Client: The target is an antibiotic biosynthesis monooxygenase from an uncultured delta proteobacterium, and the binder is an antibody Fv.

Target sequence: MLAVSVLIEVYPEFIEQFMKAALRHANNTCAKEEGCLGFAVHRHENDPNRFFFYETYRSRKDFDDVHKVAPYLAEYNTLTAPWTKSKEILVWDGVSPDQKT

Starting design: VH: EVQLQESGPSLVKPSQTLSLTCSVTGDSVSRGAWSWIRKFPGNKLEYMGYIQASGEAYYHPSLKSRISITRDTSKNQHYLQLSSVTTEDTATYYCANVTFEYWGEGTLVTVSA VL: DIVLTQSPATLSVTPGDSVSLSCRASQSVFKDLHWYQQKSHESPRLLIKYASTLLSGIPSRFSGSGSGTDFTLSINSVETEDFGMYFCQQDLILPFTFGGGTKLEIK

Modelled complex:
Amino acid sequence: MLAVSVLIEVYPEFIEQFMKAALRHANNTCAKEEGCLGFAVHRHENDPNRFFFYETYRSRKDFDDVHKVAPYLAEYNTLTAPWTKSKEILVWDGVSPDQKT
Amino acid sequence: EVQLQESGPSLVKPSQTLSLTCSVTGDSVSRGAWSWIRKFPGNKLEYMGYIQASGEAYYHPSLKSRISITRDTSKNQHYLQLSSVTTEDTATYYCANVTFEYWGEGTLVTVSA
Amino acid sequence: DIVLTQSPATLSVTPGDSVSLSCRASQSVFKDLHWYQQKSHESPRLLIKYASTLLSGIPSRFSGSGSGTDFTLSINSVETEDFGMYFCQQDLILPFTFGGGTKLEIK
């Protein structure tokens, strides 16, 4: 199991547009990708400009070879790039729970 | 371990179609996304496109009228076709996975009369 | 297309020197910027992903930094096996693009 964390800061004038696009993207990912186990969108408790995505995938191949090349990801990235001040992606290998035997 | 190997002609005449094969071992072509990249004389790398597990392909806009990327899952291979070649298409051609973590050895293709 | 401009085009150094290679993007790619090494007669090798994450098996003398439009690959105390070409690559916006490369050569 693979986890992906995305920390995002957006420019203040684009917060509502960004949230709409992020929620649509999360729904597209989980609806269209068999390997997407979850895609959670969070907003910082105090700073309305800051977001945290917690994404889980069945495998690294489901992230690398399916999600990263999805046409709706390309559309999402193109749409949101001018609204985004910063973005950092980290990829995590799952260590718990253990794989089923 | 994933291994990729390009094969095809090293010399192609102008106006012909360049056809290359990428043979994949250690992974299934049907479960991945696979890319073609070329390196021109002078070390400029150009991303050409990819084919997804679904069989759909993306092509660089500058090549879209001339390029085709396909696959044969029974042979565990994917293919590049570039039509109407000119001497400007002379390059070393690589196949890779879509994140460029695994690369083939590359094959030099010279376009010359 | 996002243009990645690498500088210098050639960097001549003596083993033991520390060096920095620059990559500048024509528009922000945030941290979606990756570094590759290509030695003579070899295929490219991924060194660093997401600007600063060193791949397993890559020597710790390599490091990456930057975000947005300005990125740096640093080699602390260059070794003889480090000579070759270095490329940056972005995967934020299709088409994915590579920089023109920096040749690291022995002085």
């Amino acid at each position: 199991m693979l986890a992906v964390s995305v920390l995002i800061e957006v420019y203040p004038e684009f917060i509502e547009q960004f949230m709409k696009a992020a929620l649509r993207h999360a729904n597209n990912t989980c609806a269209k990708e068999e390997g997407c186990l979850g895609f959670a969108v969070h907003r910082h408790e105090n700073d309305p400009n800051r977001f945290f995505f917690y994404e889980t995938y069945r495998s690294r191949k489901d992230f690398d070879d399916v999600h990263k090349v999805a046409p709706y990801l390309a559309e999402y990235n193109t749409l949101t790039a001018p609204w985004t001040k910063s973005k950092e992606i980290l990829v995590w290998d799952g260590v718990s729970p253990d794989q089923k035997t | 371990e994933v291994q990729l190997q390009e094969s095809g002609p090293s010399l192609v005449k102008p106006s012909q179609t360049l056809s290359l094969t990428c043979s994949v071992t250690g992974d299934s072509v049907s479960r991945g996304a696979w890319s073609w990249i070329r390196k021109f004389p002078g070390n400029k790398l150009e991303y050409m496109g990819y084919i997804q597990a679904s069989g759909e392909a993306y092509y660089h806009p500058s090549l879209k009228s001339r390029i085709s990327i396909t696959r044969d899952t029974s042979k565990n291979q994917h293919y590049l076709q570039l039509s109407s070649v000119t001497t400007e298409d002379t390059a070393t051609y690589y196949c890779a996975n879509v994140t460029f973590e695994y690369w083939g050895e590359g094959t030099l293709v010279t376009v010359s009369a | 297309d996002i243009v990645l401009t690498q500088s210098p085009a050639t960097l001549s150094v003596t083993p033991g020197d520390s060096v920095s290679l620059s990559c500048r993007a024509s528009q922000s790619v945030f941290k979606d910027l990756h570094w590759y090494q290509q030695k003579s007669h070899e295929s490219p090798r991924l060194l660093i992903k997401y600007a600063s994450t060193l791949l397993s098996g890559i020597p710790s003398r390599f490091s990456g930094s930057g975000s947005g439009t300005d990125f740096t690959l640093s080699i602390n105390s260059v070794e003889t096996e480090d000579f070759g070409m270095y490329f940056c690559q972005q995967d934020l916006i299709l088409p994915f693009t590579f920089g023109g490369g920096t040749k690291l050569e022995i002085k």

How does this design sit on the target?

Consultant: All structures and binding outcomes here come from computed predictions of the interface, and none is measured. HC and LC mark the binder's heavy and light chains, each numbered sequentially.

The heavy chain meets a helical stretch of the target. HC D27 forms a salt bridge with target K61, the HC A33 backbone hydrogen-bonds to target D65, and HC Y50, Q52 and V98 gather around target V69. The light chain spans helix and strand, with salt bridges from LC D91 to target K68, LC D32 to target K87, and LC K31 to target E88.

Client: The first round is HC R31Y/LC F30G. The arginine only grazes target K61 and D65, while the phenylalanine, in CDR-L1, lies against target A81, T84, S86 and K87. What happens?

Consultant: Predicted affinity falls sharply, and the variant cannot be placed reliably. Glycine removes a broad aromatic surface, which is a plausible cause, but the swaps are not tested separately.

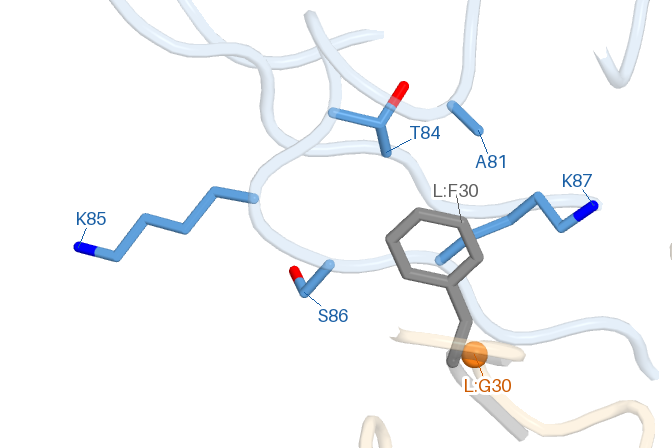
LC F30G is overlaid on the earlier pose near target A81, T84, S86 and K87, with the old side chain gray, the new residue orange and target residues blue. Throughout, dashed lines are the polar contacts of just the one model drawn; only those that persist from model to model count as bonds in the text.

Client: What about LC Y50I? This CDR-L2 tyrosine hydrogen-bonds to target K68 and rests against target I89.

Consultant: It is predicted to bind more weakly than the start. Isoleucine finds no lasting contact, and the links from HC A33 to target D65 and LC K31 to target E88 also lose their polar bonds. The site probably needs tyrosine's reach and hydroxyl.

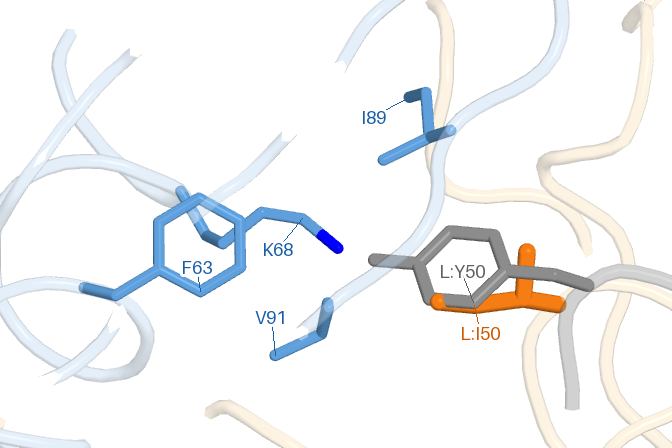
LC Y50I is shown with target F63, K68, I89 and V91.

Client: And HC Y50R, in CDR-H2? That tyrosine touches target V69 and hydrogen-bonds to its backbone.

Consultant: That is a large predicted loss, with no dependable pose. A long, positively charged side chain may be hard to accommodate beside a nonpolar valine.

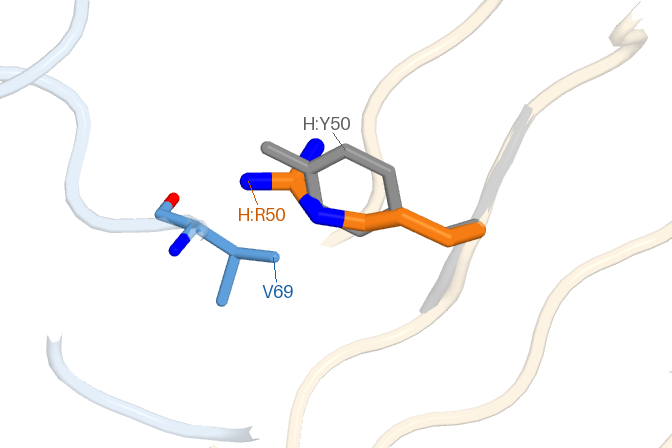
HC Y50R is overlaid on the earlier pose beside target V69.

Client: HC T99P changes a CDR-H3 threonine that sits against target D64. How does it fare?

Consultant: Predicted affinity is far lower, and the binding arrangement is uncertain. Proline restricts the backbone and removes its amide hydrogen, so it may distort the loop.

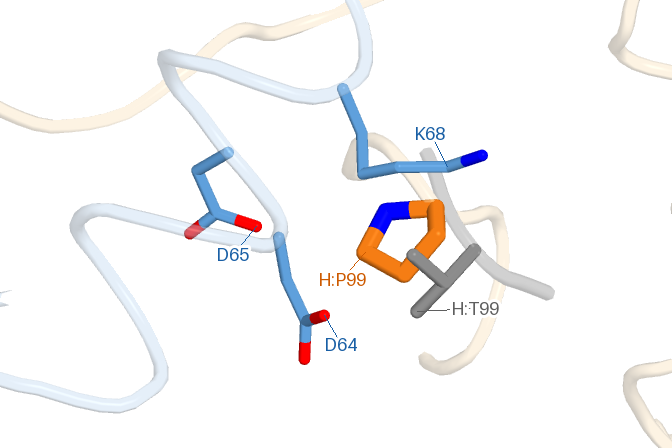
HC T99P appears with target D64, D65 and K68.

Client: Next is HC G32P/A33I, in CDR-H1. The glycine skims target K61 and D65, and the alanine nestles against that aspartate, bonding through its backbone.

Consultant: The pair is predicted to be very harmful, and no convincing complex emerges. This loop runs close to the target helix, so either a stiffer backbone or a bulkier side chain could spoil the fit.

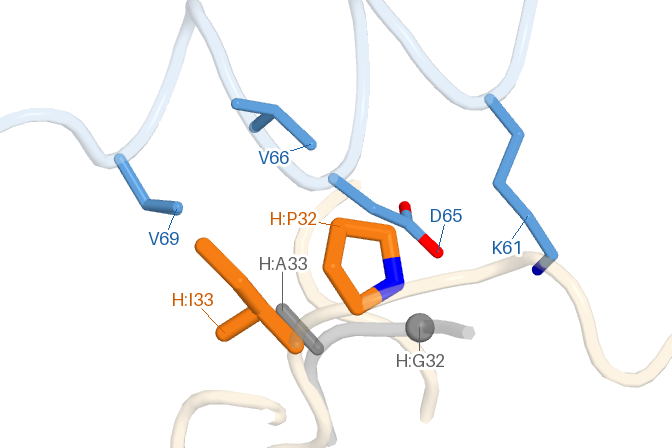
HC G32P/A33I is overlaid on the earlier pose with target K61, D65, V66 and V69.

Client: HC R31E/Y50N revisits the arginine near target K61 and D65 and the tyrosine on target V69. What is the result?

Consultant: Predicted affinity is about the same, so the start remains the current lead. Glutamate stays as peripheral as arginine, and asparagine only brushes target V69. Unless the swaps offset each other, HC Y50 is dispensable, suggesting that the trouble with HC Y50R comes from adding arginine.

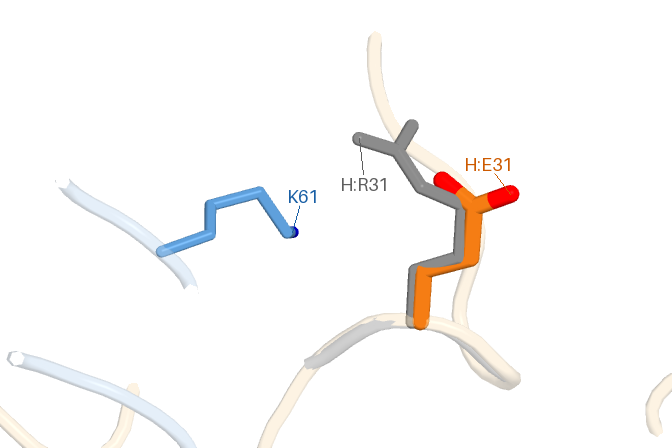
HC R31E is drawn beside target K61.

Client: What does LC D32Q do? The aspartate, in CDR-L1, forms the salt bridge with target K87.

Consultant: Predicted affinity rises, and this becomes the current lead. Glutamine gives up the salt bridge and settles against target I89. A longer, neutral side chain may suit that nonpolar neighbor, since a salt bridge does not always repay the cost of pulling a charge out of water.

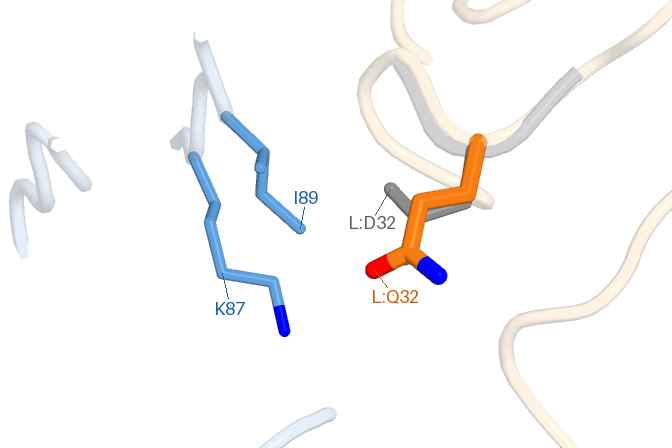
LC D32Q is shown with target K87 and I89.

Client: On that lead comes HC Q52F/LC F30W. The CDR-H2 glutamine contacts target V69, and the phenylalanine covers target A81, T84, S86 and K87.

Consultant: This variant is predicted to bind much more weakly and has no trustworthy placement. Both swaps add bulk where the surfaces already meet, so crowding is plausible at either site.

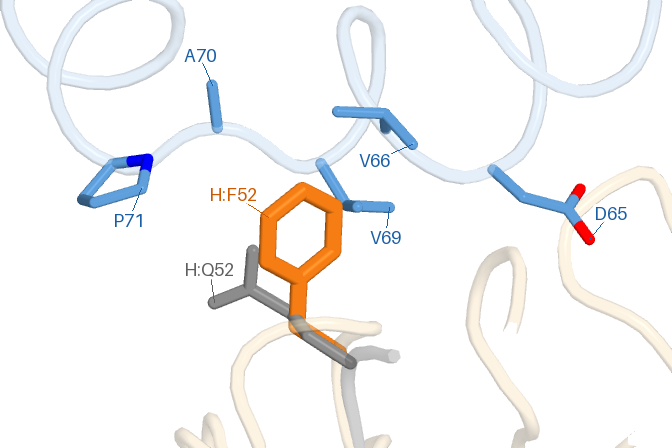
HC Q52F is overlaid on the earlier pose among target D65, V66, V69, A70 and P71.

Client: How about LC K49G/L92Q? The framework lysine sits near the similarly charged target R60. The CDR-L3 leucine leans on target N77 and hydrogen-bonds to it through the backbone.

Consultant: Together they give a predicted loss. Glycine makes no stable contact, and glutamine exchanges the hold on target N77 for a hydrogen bond to target K87. That exchange, or a loosened framework, may outweigh any relief from repulsion.

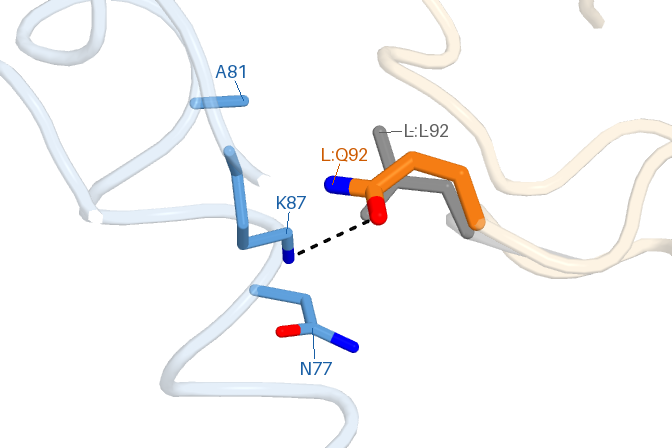
LC L92Q appears with target N77, A81 and K87.

Client: HC A33K replaces the alanine that bonds to target D65 and, in the current lead, also touches target V69. What follows?

Consultant: Predicted affinity falls steeply. The binder is modelled in a different pose, with the lysine hydrogen-bonding to the backbone of target C30, E33 and C36 and lying against target E33 and E34. The original site probably lacks room for a large residue, consistent with the round containing HC A33I.

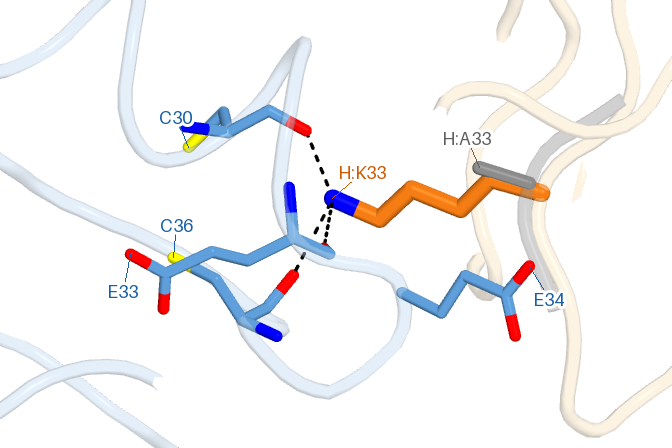
HC A33K is shown near target C30, E33, E34 and C36, with the old binder overlaid on the new pose.

Client: Then there is HC G32S/LC F96Y. The glycine lightly touches target K61 and D65, and the CDR-L3 phenylalanine has no consistent target contact.

Consultant: This is a predicted gain, and both swaps join LC D32Q in the current lead. Serine hydrogen-bonds to target K61 and D65, while tyrosine just reaches target K68. A small hydroxyl side chain seems well suited to that tight, charged spot, though either swap could be responsible.

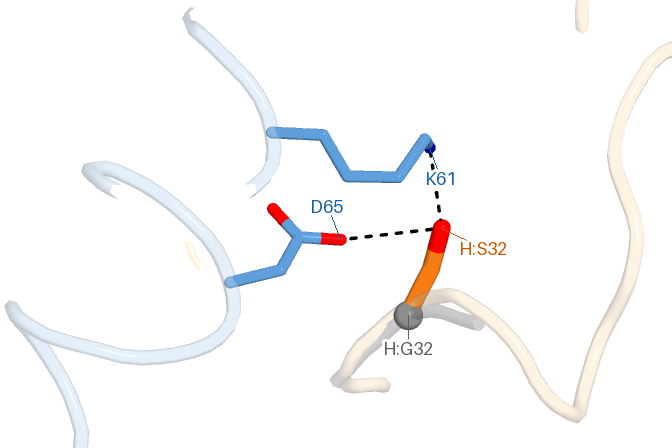
HC G32S is drawn with target K61 and D65.

Client: What about HC A53Y/A57T? Neither CDR-H2 alanine regularly touches the target.

Consultant: Predicted affinity is lower. Tyrosine reaches target V66, while threonine stays out of contact. HC S32 loses its hydrogen bond to target D65, and HC D27 is no longer near that like charge. The ring may nudge the neighboring loop, but this round cannot separate the swaps.

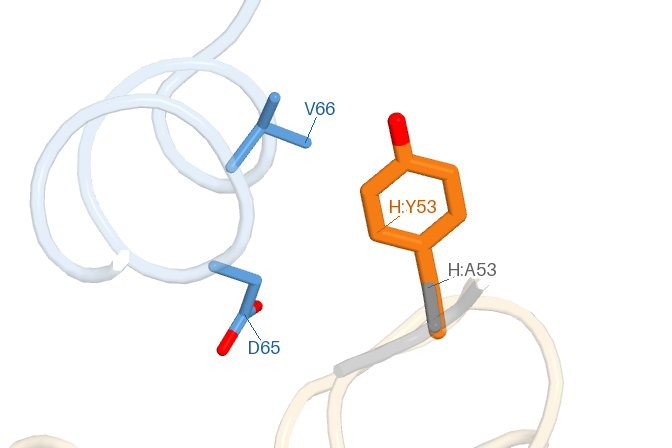
HC A53Y is shown beside target D65 and V66.

Client: LC Y50K/L92Y changes the tyrosine on target K68 and I89 and the leucine on target N77. How does that compare?

Consultant: It is predicted to bind more weakly than the current lead. Lysine merely grazes target I89 and V91, and the new tyrosine meets target N77 without the backbone bond. The heavy chain shifts too: at target D65, HC V98 gains contact and HC S32 loses its bond. As with LC Y50I, losing the hold on target K68 and I89 may contribute.

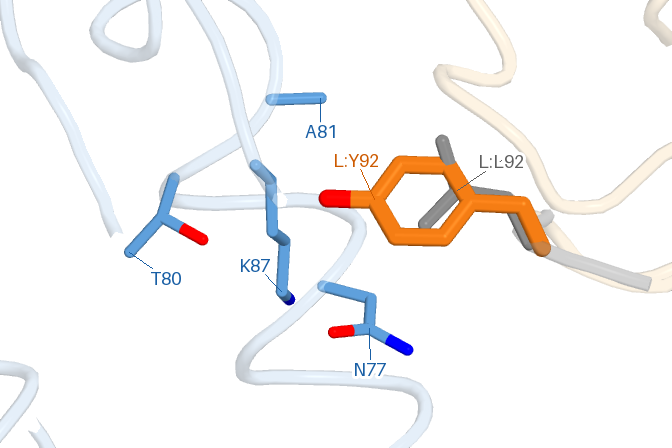
LC L92Y appears among target N77, T80, A81 and K87.

Client: And HC Q52T, at the glutamine resting on target V69?

Consultant: The swap is predicted to be harmless, with no real gain, so it is not kept. Threonine preserves the contact, probably helped by its methyl group. HC S32 loses its bond to target D65, perhaps balanced by HC D27 no longer sitting near that negative charge.

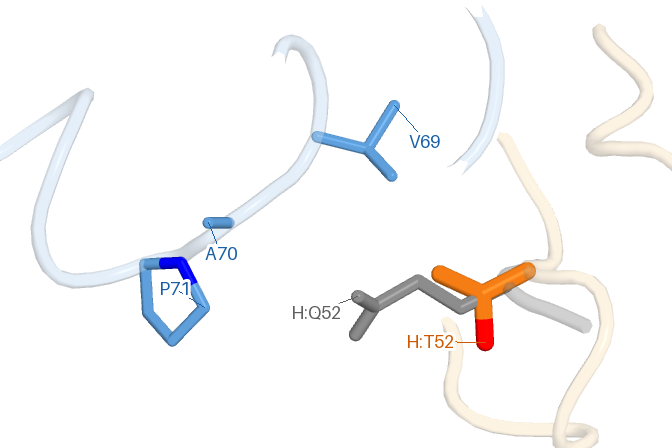
HC Q52T is drawn with target V69, A70 and P71.

Client: What happens with HC Q52T/A53Y? The glutamine touches target V69, while the alanine has no regular partner.

Consultant: Predicted affinity holds roughly level, and the current lead stays. Threonine contacts target V69 and tyrosine target V66. The same changes around target D65 recur, and HC Y50 loses its bond to the backbone of target V69, another hint that this bond is optional.

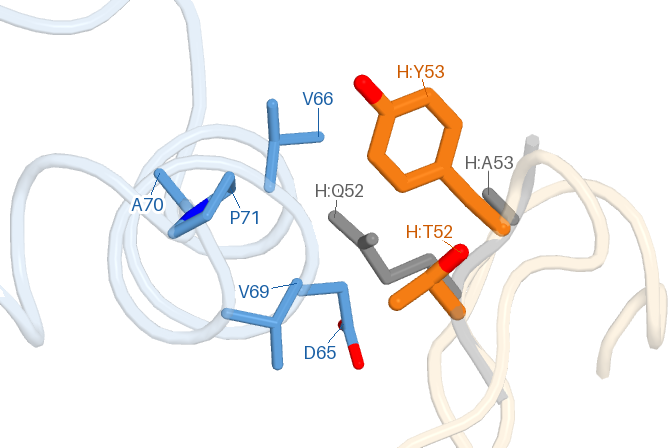
HC Q52T/A53Y is shown with target D65, V66, V69, A70 and P71.

Client: And HC A53Y alone, starting from that same unengaged alanine?

Consultant: Alone it is predicted to be harmful. The ring again meets target V66, and the contacts do not explain the loss. It may fit only beside a shorter neighbor, since both variants that retain HC Q52 lose predicted affinity and the one with threonine does not.

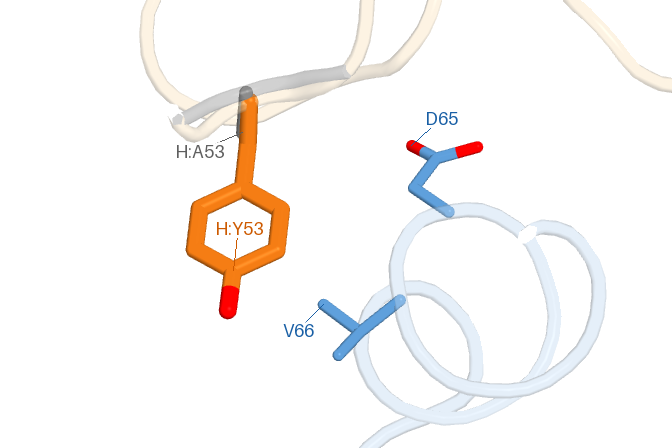
HC A53Y appears next to target D65 and V66.

Client: LC I93L changes a CDR-L3 isoleucine lying against target N77 and T78. What is the outcome?

Consultant: There is little predicted change, and the swap is not carried forward. Leucine keeps target N77 but lets go of target T78, while LC Q32 gains a hydrogen bond to target K87. The position seems to accept either aliphatic shape.

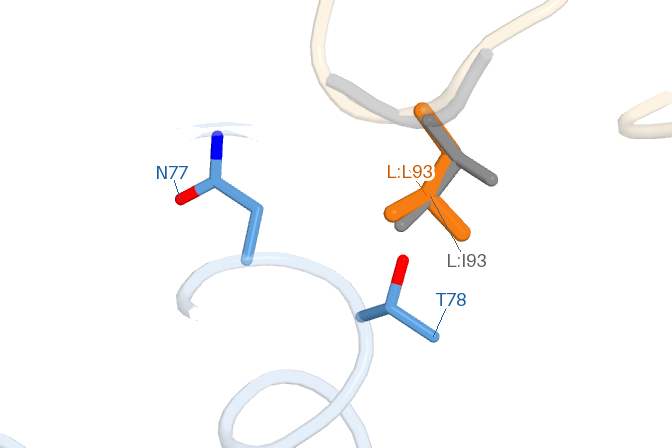
LC I93L is drawn with target N77 and T78.

Client: How does HC S32Q/T99S fare? The serine hydrogen-bonds to target K61 and D65, and the threonine contacts target D64.

Consultant: It brings a large predicted loss. Glutamine lies against target D65 without serine's bonds. HC S99 keeps the contact with target D64, and both it and HC N97 now hydrogen-bond to target D65. However, HC A33 and Q52 come away from target V69. The new polar bonds apparently cannot make up for the disturbed fit, and either swap may contribute.

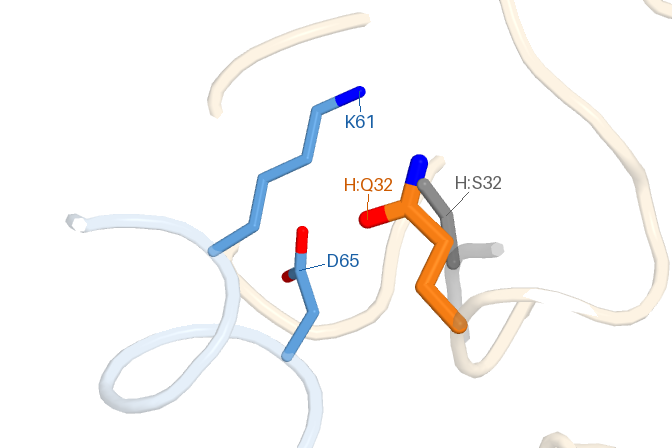
HC S32Q is shown with target K61 and D65.

Client: Which design comes out best overall?

Consultant: The one carrying HC G32S/LC D32Q/LC F96Y. It is predicted to bind far more tightly than the start, and its interface is modelled with confidence.

Final design: VH: EVQLQESGPSLVKPSQTLSLTCSVTGDSVSRSAWSWIRKFPGNKLEYMGYIQASGEAYYHPSLKSRISITRDTSKNQHYLQLSSVTTEDTATYYCANVTFEYWGEGTLVTVSA VL: DIVLTQSPATLSVTPGDSVSLSCRASQSVFKQLHWYQQKSHESPRLLIKYASTLLSGIPSRFSGSGSGTDFTLSINSVETEDFGMYFCQQDLILPYTFGGGTKLEIK

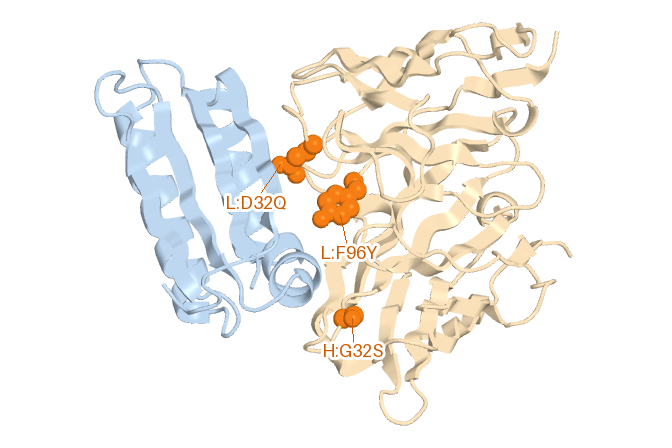
The whole final complex shows the target in pale blue and the binder in pale orange, with side chains that differ from the start as orange spheres.

Client: So what does this target want from a binder?

Consultant: The predictions favor small residues against the helix: a hydroxyl at HC S32 for target K61 and D65, a compact HC A33 offering its backbone to target D65, and HC T99 beside target D64. Around target V69, moderate, uncharged side chains appear sufficient.

On the strand side, they favor neutral LC Q32 and aromatic LC Y50 at target I89, with the tyrosine also bonding to target K68. LC K31 keeps its salt bridge to target E88. The LC F30 ring and aliphatic LC L92 look worth retaining, though that evidence comes from paired swaps.

They disfavor proline in the contacting heavy-chain loops, bulk at HC positions 32 and 33, arginine at HC position 50, and tyrosine at HC position 53 beside HC Q52. An added contact or salt bridge does not by itself raise predicted affinity, and preserving the close fit along the helix appears to matter more.